# Tuning a nanobody against a HicB family antitoxin

The target is a type II toxin-antitoxin system HicB family antitoxin from Aerococcus sanguinicola.

Target sequence: MKKLIYPCLIREEDNVYYAEFPDFESCFTDGETFDEAVANAKDLLEGILVVYAKQGKDFPVASRVHGSEEARMVLLEGNLD

Starting nanobody, numbered sequentially along the chain: QVQLVESGGGSVQPGGSLRLSCVVSGYTSSVRAMGWFRQVPGKGLEWVSGIFLRSGGTYYADSVKGRFTISQDNAKNTVYLQMNSLKPEDTAMYYCAATRKNWVTPLLYDYWGKGTQVTVSS

Predicted structure:
């Protein structure tokens, strides 16, 4: 049972929190609060992982990314169970 | 219930411009994000651009950044793709897609249009 943990970068712009995953091309969500963006990002991650599993694709190796003044980093775990 | 109809395709010379439209009808209040995809015959779908309808956030594939602009007109339930500086490699069938989820991704769209052809040739 491998842990499926990926970094998520969250930035605020004009009172919207935008989230993206560096390890998955062009995968973005947002929220009106930081906590909402995190919850939506976890939902998105689990959706992506289901699609990868159905397509027989290998899950990417998680990148090492760091937060910045413009974007906070949060580690998110996706569960396939 | 949700229907997407693309228009604005056609033939242009390299360097030309076209504006694609995607009109959303049906249960439109459930749609949270939209995107444009394209397909060259014999190849898979390529994500081009996406927009969050509430926040207005926009995203582009590297191959079109600086040349294409996605936008919306809330009053008309319409999303546009303004395509400038067109190249022969932009020739493809262009599809509009929509999702009820609050995300922009190449993988997870609920509704698709039937496409509009764009041809860029000398």

All structures and binding effects here are predictions from computer models, not measurements.

## S to H at position 55

Against the target, S to H at position 55 makes for an essentially unchanged binder in the prediction. In the binder's CDR2, S55 rests on target V16 and hydrogen bonds to D30. Histidine keeps both interactions and adds packing on Y18 and D30, to no evident benefit. The starting design remains the baseline.

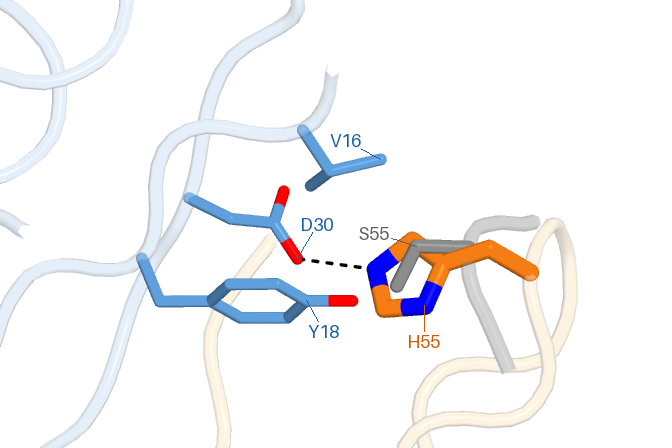
S to H at position 55 beside target V16, Y18 and D30, with the old side chain gray, the new one orange and target residues blue. These views use one predicted model apiece and draw its polar contacts as dashes; the discussion ignores those that don't recur across predictions.

## R to N at position 54, W to F at position 103

Relative to the baseline, predicted binding deteriorates with this pair. R54 in CDR2 forms a salt bridge with target E32, and W103 in CDR3 lies against target D43 and L44. Losing either the charge or the larger ring could matter, but the variant has no reliable pose to inspect.

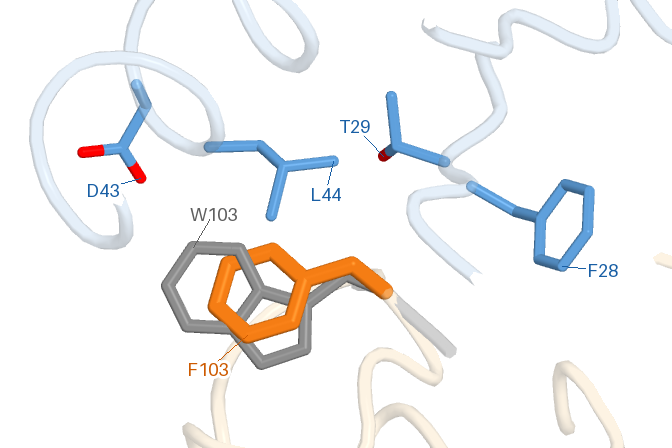
W to F at position 103, with target F28, T29, D43 and L44.

## F to Y at position 52, G to D at position 57

In this CDR2 variant, modelled recognition of the target is poorer. F52 covers target strand residues F28, T29 and D30, while G57 only grazes Y18. Both mutations add polar bulk, but the model cannot place the variant confidently, so the cause stays open.

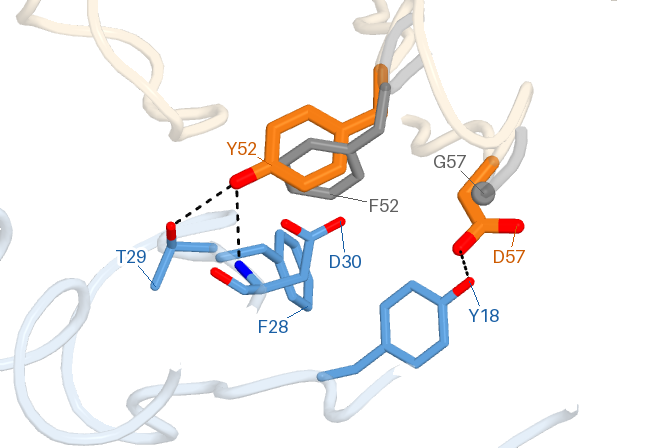
F to Y at position 52 and G to D at position 57, with target Y18, F28, T29 and D30.

## V to Y at position 104

One change is made to CDR3, V to Y at position 104, and predicted binding declines. V104 pairs backbone to backbone with target F28. No dependable pose emerges with tyrosine, whose ring may be too large for such a close approach.

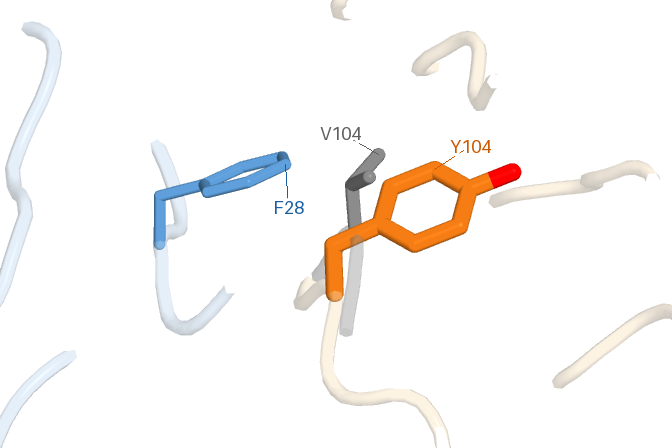
V to Y at position 104, with target F28.

## N to T at position 102

All told, N to T at position 102 is predicted to weaken binding. N102 in CDR3 hydrogen bonds to target T29 through its backbone, and also to D30 and its backbone. The variant's pose is uncertain, but threonine plausibly cannot reproduce that network.

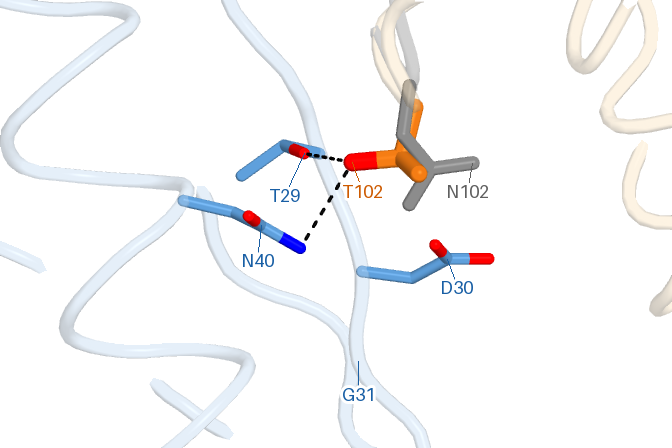
N to T at position 102, with target T29, D30, G31 and N40.

## S to D at position 55

S to D at position 55 makes for a worse predicted binder. No convincing pose is found. Serine's hydrogen bond partner is target D30, so a second carboxylate would likely be repelled.

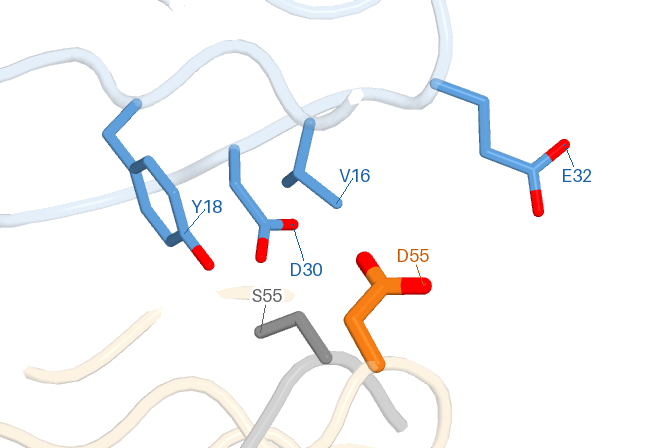
S to D at position 55, with target V16, Y18, D30 and E32.

## V to I at position 104

With V to I at position 104, predicted binding improves. Isoleucine retains the backbone bond to target F28 and now packs against that residue too. One extra carbon seems to fill spare room while preserving valine's strand-friendly branching. This becomes the baseline.

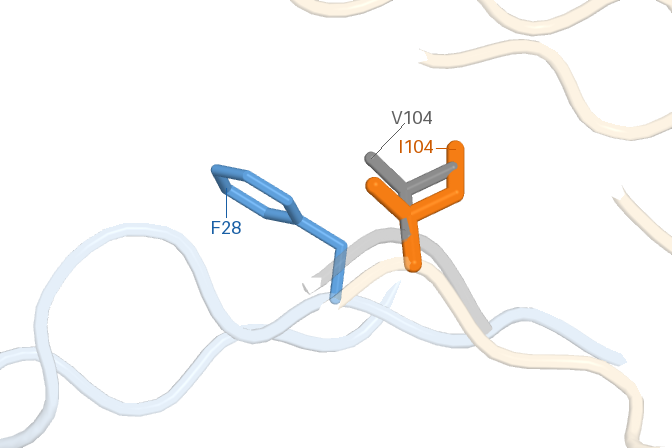
V to I at position 104, with target F28.

## R to S at position 54, S to T at position 55

Computed recognition is poorer in this variant. Baseline R54 forms salt bridges with target E32 and E36, which serine cannot do, and threonine adds a methyl group where S55 meets target V16 and D30. The pose is too uncertain to show which matters.

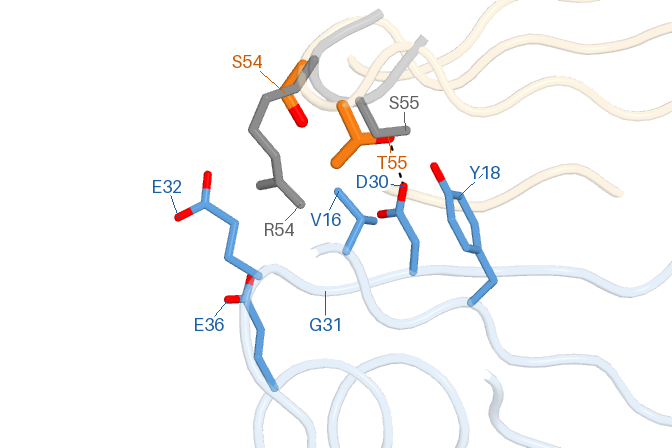
R to S at position 54 and S to T at position 55, with target V16, Y18, D30, G31, E32 and E36.

## Y to F at position 59, P to D at position 106

These two changes bring a predicted improvement. In CDR2, Y59 packs on target F28, whereas F59 reaches Y18 as well. In CDR3, D106 gives up proline's contact with target S26 and sits near the like-charged E25.

Elsewhere, binder F52 gains target Y18 and binder L107 gains target Y52, while binder T105 loses its packing on C27 and L44. Better aromatic packing may outweigh an awkward charge, though neither mutation is tested alone. Both enter the baseline.

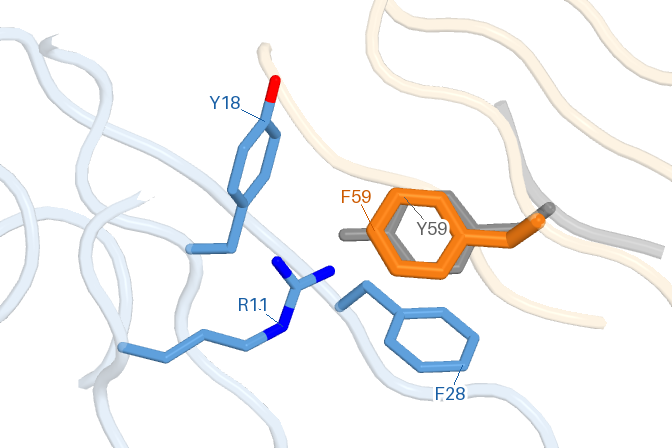
Y to F at position 59, with target R11, Y18 and F28.

## L to E at position 107

Overall, the variant with L to E at position 107 is predicted to bind no differently. This CDR3 leucine lies against target helix residues V51 and Y52. Glutamate packs on I48 and V51 and hydrogen bonds to target Q55, apparently an even trade. The baseline keeps leucine.

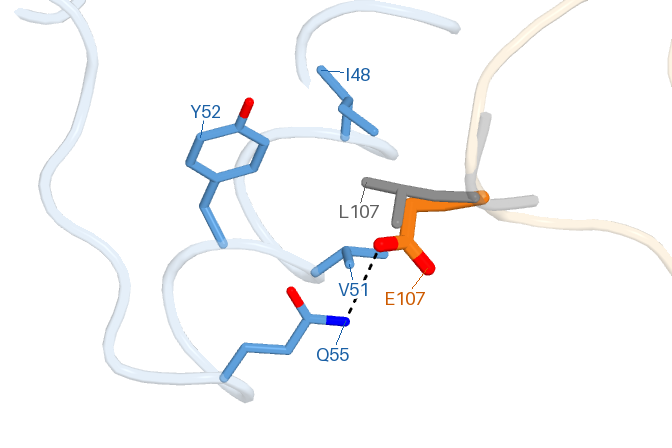
L to E at position 107, with target I48, V51, Y52 and Q55.

## F to Y at position 59, T to V at position 105

This combination makes for a far worse predicted binder. Y59 keeps target F28, but both it and binder F52 lose Y18. In CDR3, T105 only brushes target S26 and L44, while valine packs on C27, L44 and I48. Those added contacts do not rescue the variant. Losing Y18 may contribute, but the two effects cannot be separated.

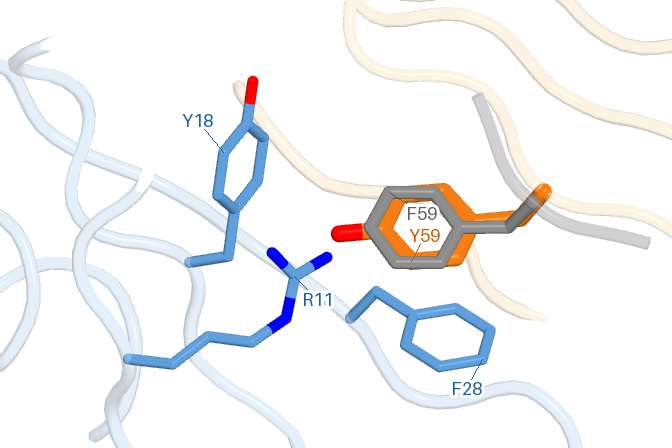
F to Y at position 59, with target R11, Y18 and F28.

## F to L at position 59, L to W at position 108

Predicted binding deteriorates with these two mutations. L59 still touches target Y18 and F28, though without an aromatic ring. In CDR3, L108 packs on target I48 and V51, but tryptophan reaches only V51. Binder D106 gains a contact with target S26, yet the hydrophobic fit may be poorer at either mutated site.

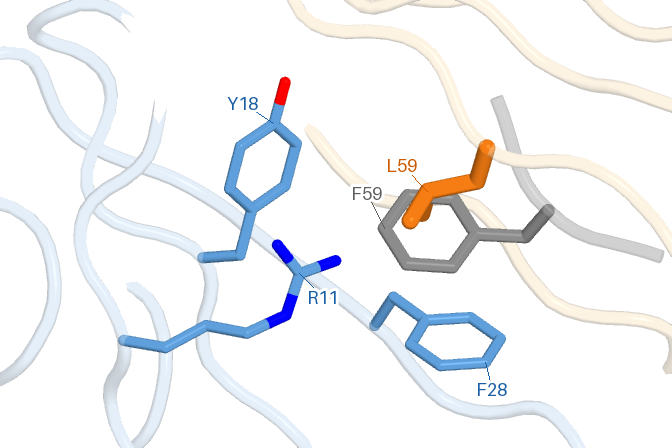
F to L at position 59, with target R11, Y18 and F28.

## F to P at position 52, I to L at position 104

Modelled recognition is far poorer here, and no trustworthy pose emerges. F52 spans target Y18, F28, T29 and D30, and I104 holds F28. Proline could distort CDR2, while leucine moves the side chain's branch point beside a key backbone bond.

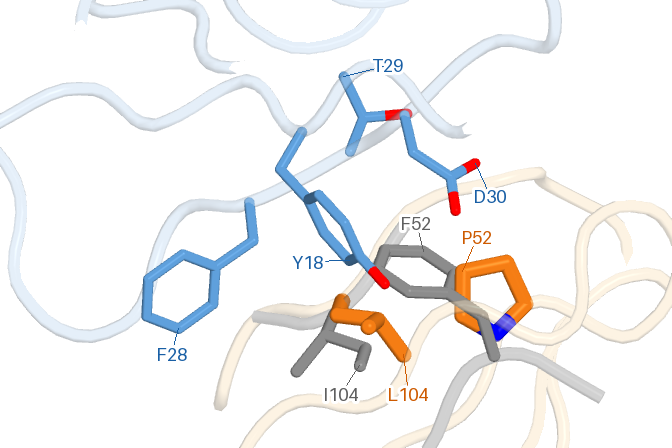
F to P at position 52 and I to L at position 104, with target Y18, F28, T29 and D30.

## S to V at position 55

A single change, S to V at position 55, brings a large predicted decline. Valine still packs on target V16 but loses the hydrogen bond to D30. Since histidine keeps that bond and is tolerated, a donor here seems important.

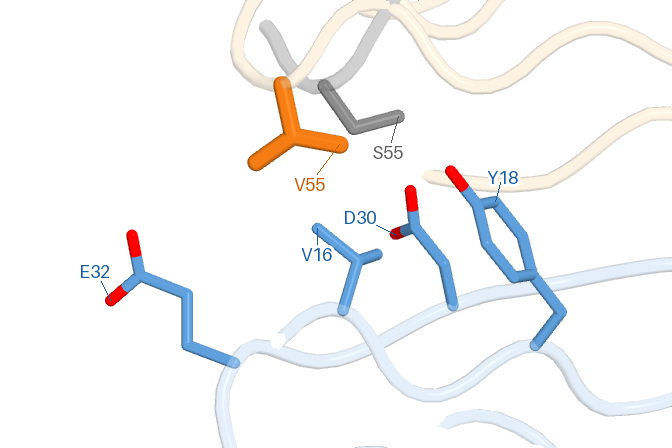
S to V at position 55, with target V16, Y18, D30 and E32.

## F to L at position 52, T to N at position 105

All told, this variant is predicted to bind more strongly. L52 keeps target T29 and D30 but releases Y18 and F28, and binder L108 loses V51. N105 replaces threonine's glancing contacts with a backbone-to-backbone hydrogen bond to target S26 and packing on L44 and I48. That new bond may explain the gain, although the mutations arrive together. Both join the baseline.

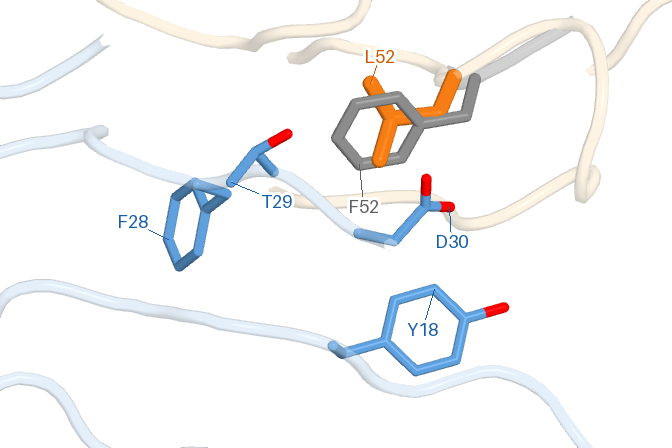
F to L at position 52, with target Y18, F28, T29 and D30.

## N to Y at position 102, N to S at position 105

This pair makes for a worse predicted binder. Y102 still bonds to target T29 and D30, and packs on D30, but loses the bond to its backbone. S105 loses the backbone bond to target S26 and the packing on L44 and I48. Nearby, binder R54 switches from target E32 to E36, and binder S55 leaves V16. The thinner hydrogen bond network is a likely cause.

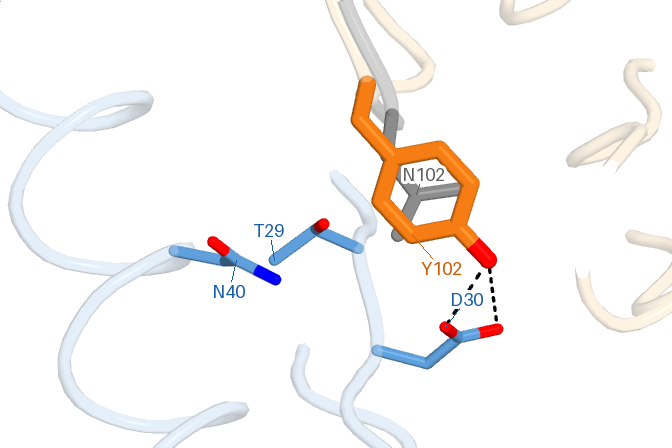
N to Y at position 102, with target T29, D30 and N40.

## L to S at position 52, L to I at position 107

Predicted binding deteriorates sharply with these mutations. Binder S52 trades packing on target T29 and D30 for a hydrogen bond to D30. I107 retains only V51 of leucine's target partners I48, V51 and Y52. Binder R54 also loses its salt bridge to target D30, and binder S55 shifts from V16 toward D30 and G31. Reduced hydrophobic cover at both sites plausibly contributes.

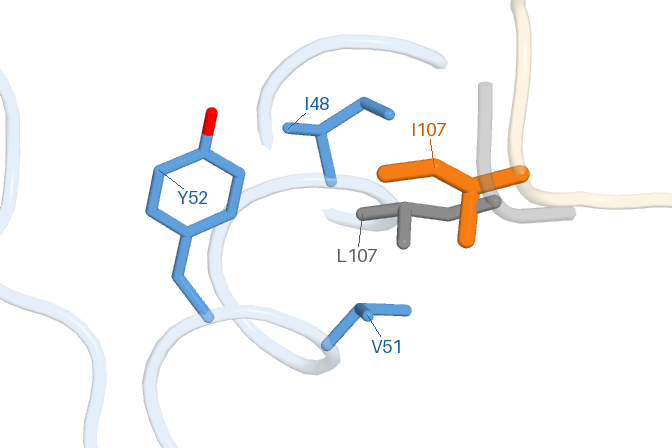
L to I at position 107, with target I48, V51 and Y52.

## S to D at position 55, L to M at position 107

In this variant, computed recognition is poorer. M107 preserves leucine's contacts with target I48, V51 and Y52. D55 stays on target V16 but loses serine's hydrogen bond and brings negative charge close to D30 and E32, while binder R54 moves from E32 to E36. Aspartate is the likelier cause, as it also fares worse on its own.

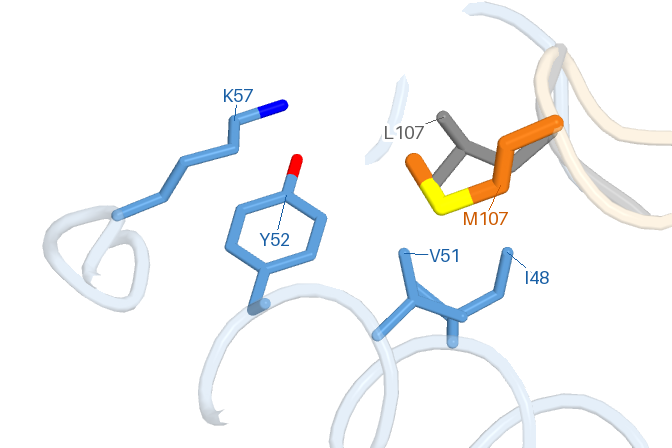
L to M at position 107, with target I48, V51, Y52 and K57.

## D to P at position 106, L to M at position 108

The predicted outcome of these two changes is an improvement. Restoring P106 exchanges a backbone hydrogen bond to target S26 for packing on it, and removes a negative charge near E25. M108 keeps leucine's contacts with target G47 and I48 and adds V51. Either could help, even though binder N105 loses L44 and I48. Binder R54 shifts its salt bridge from target E32 to E36. Both mutations are kept.

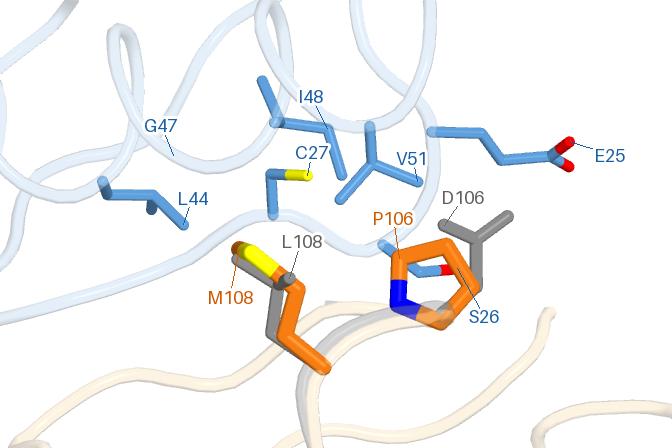
D to P at position 106 and L to M at position 108, with target E25, S26, C27, L44, G47, I48 and V51.

## What this target wants from a binder

That last variant is the best overall, with a confidently modelled interface and far better predicted binding than the start. It differs from the start by carrying L52, F59, I104, N105 and M108.

Final sequence: QVQLVESGGGSVQPGGSLRLSCVVSGYTSSVRAMGWFRQVPGKGLEWVSGILLRSGGTFYADSVKGRFTISQDNAKNTVYLQMNSLKPEDTAMYYCAATRKNWINPLMYDYWGKGTQVTVSS

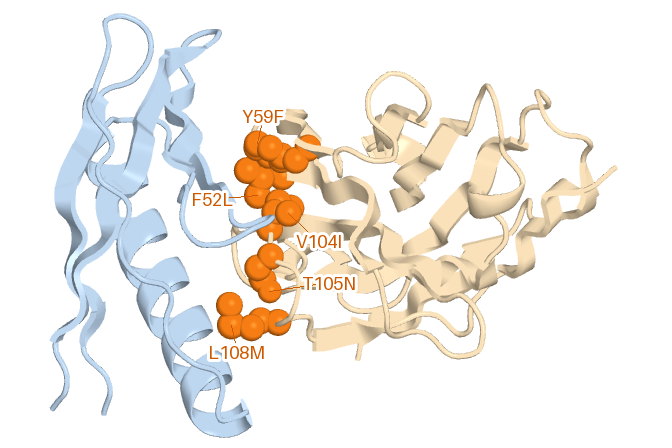
The final complex, with the target pale blue, the binder pale orange and side chains that differ from the start as orange spheres.

The predictions favor a CDR3 that hydrogen bonds along the target's S26 to D30 stretch, through binder N102, I104 and N105. Isoleucine at 104 is the only gain traced to a single mutation. Binder W103 covers target D43 and L44, K101 pairs with D43, and P106 and framework W47 rest on target S26. Against the target helix bearing I48, V51 and Y52, the models favor leucine at binder position 107, with glutamate tolerated, and a flexible hydrophobic residue such as methionine at 108.

In CDR2, the predictions favor hydrophobic leucine at 52, phenylalanine at 59 against target Y18 and F28, positive charge at 54 facing the acidic D30, E32 and E36, and a hydrogen bond donor at 55.

They argue against aspartate or valine at 55, tyrosine at 104 and threonine at 102. Proline or serine at 52 and tryptophan at 108 also look risky, though each appears only alongside another mutation.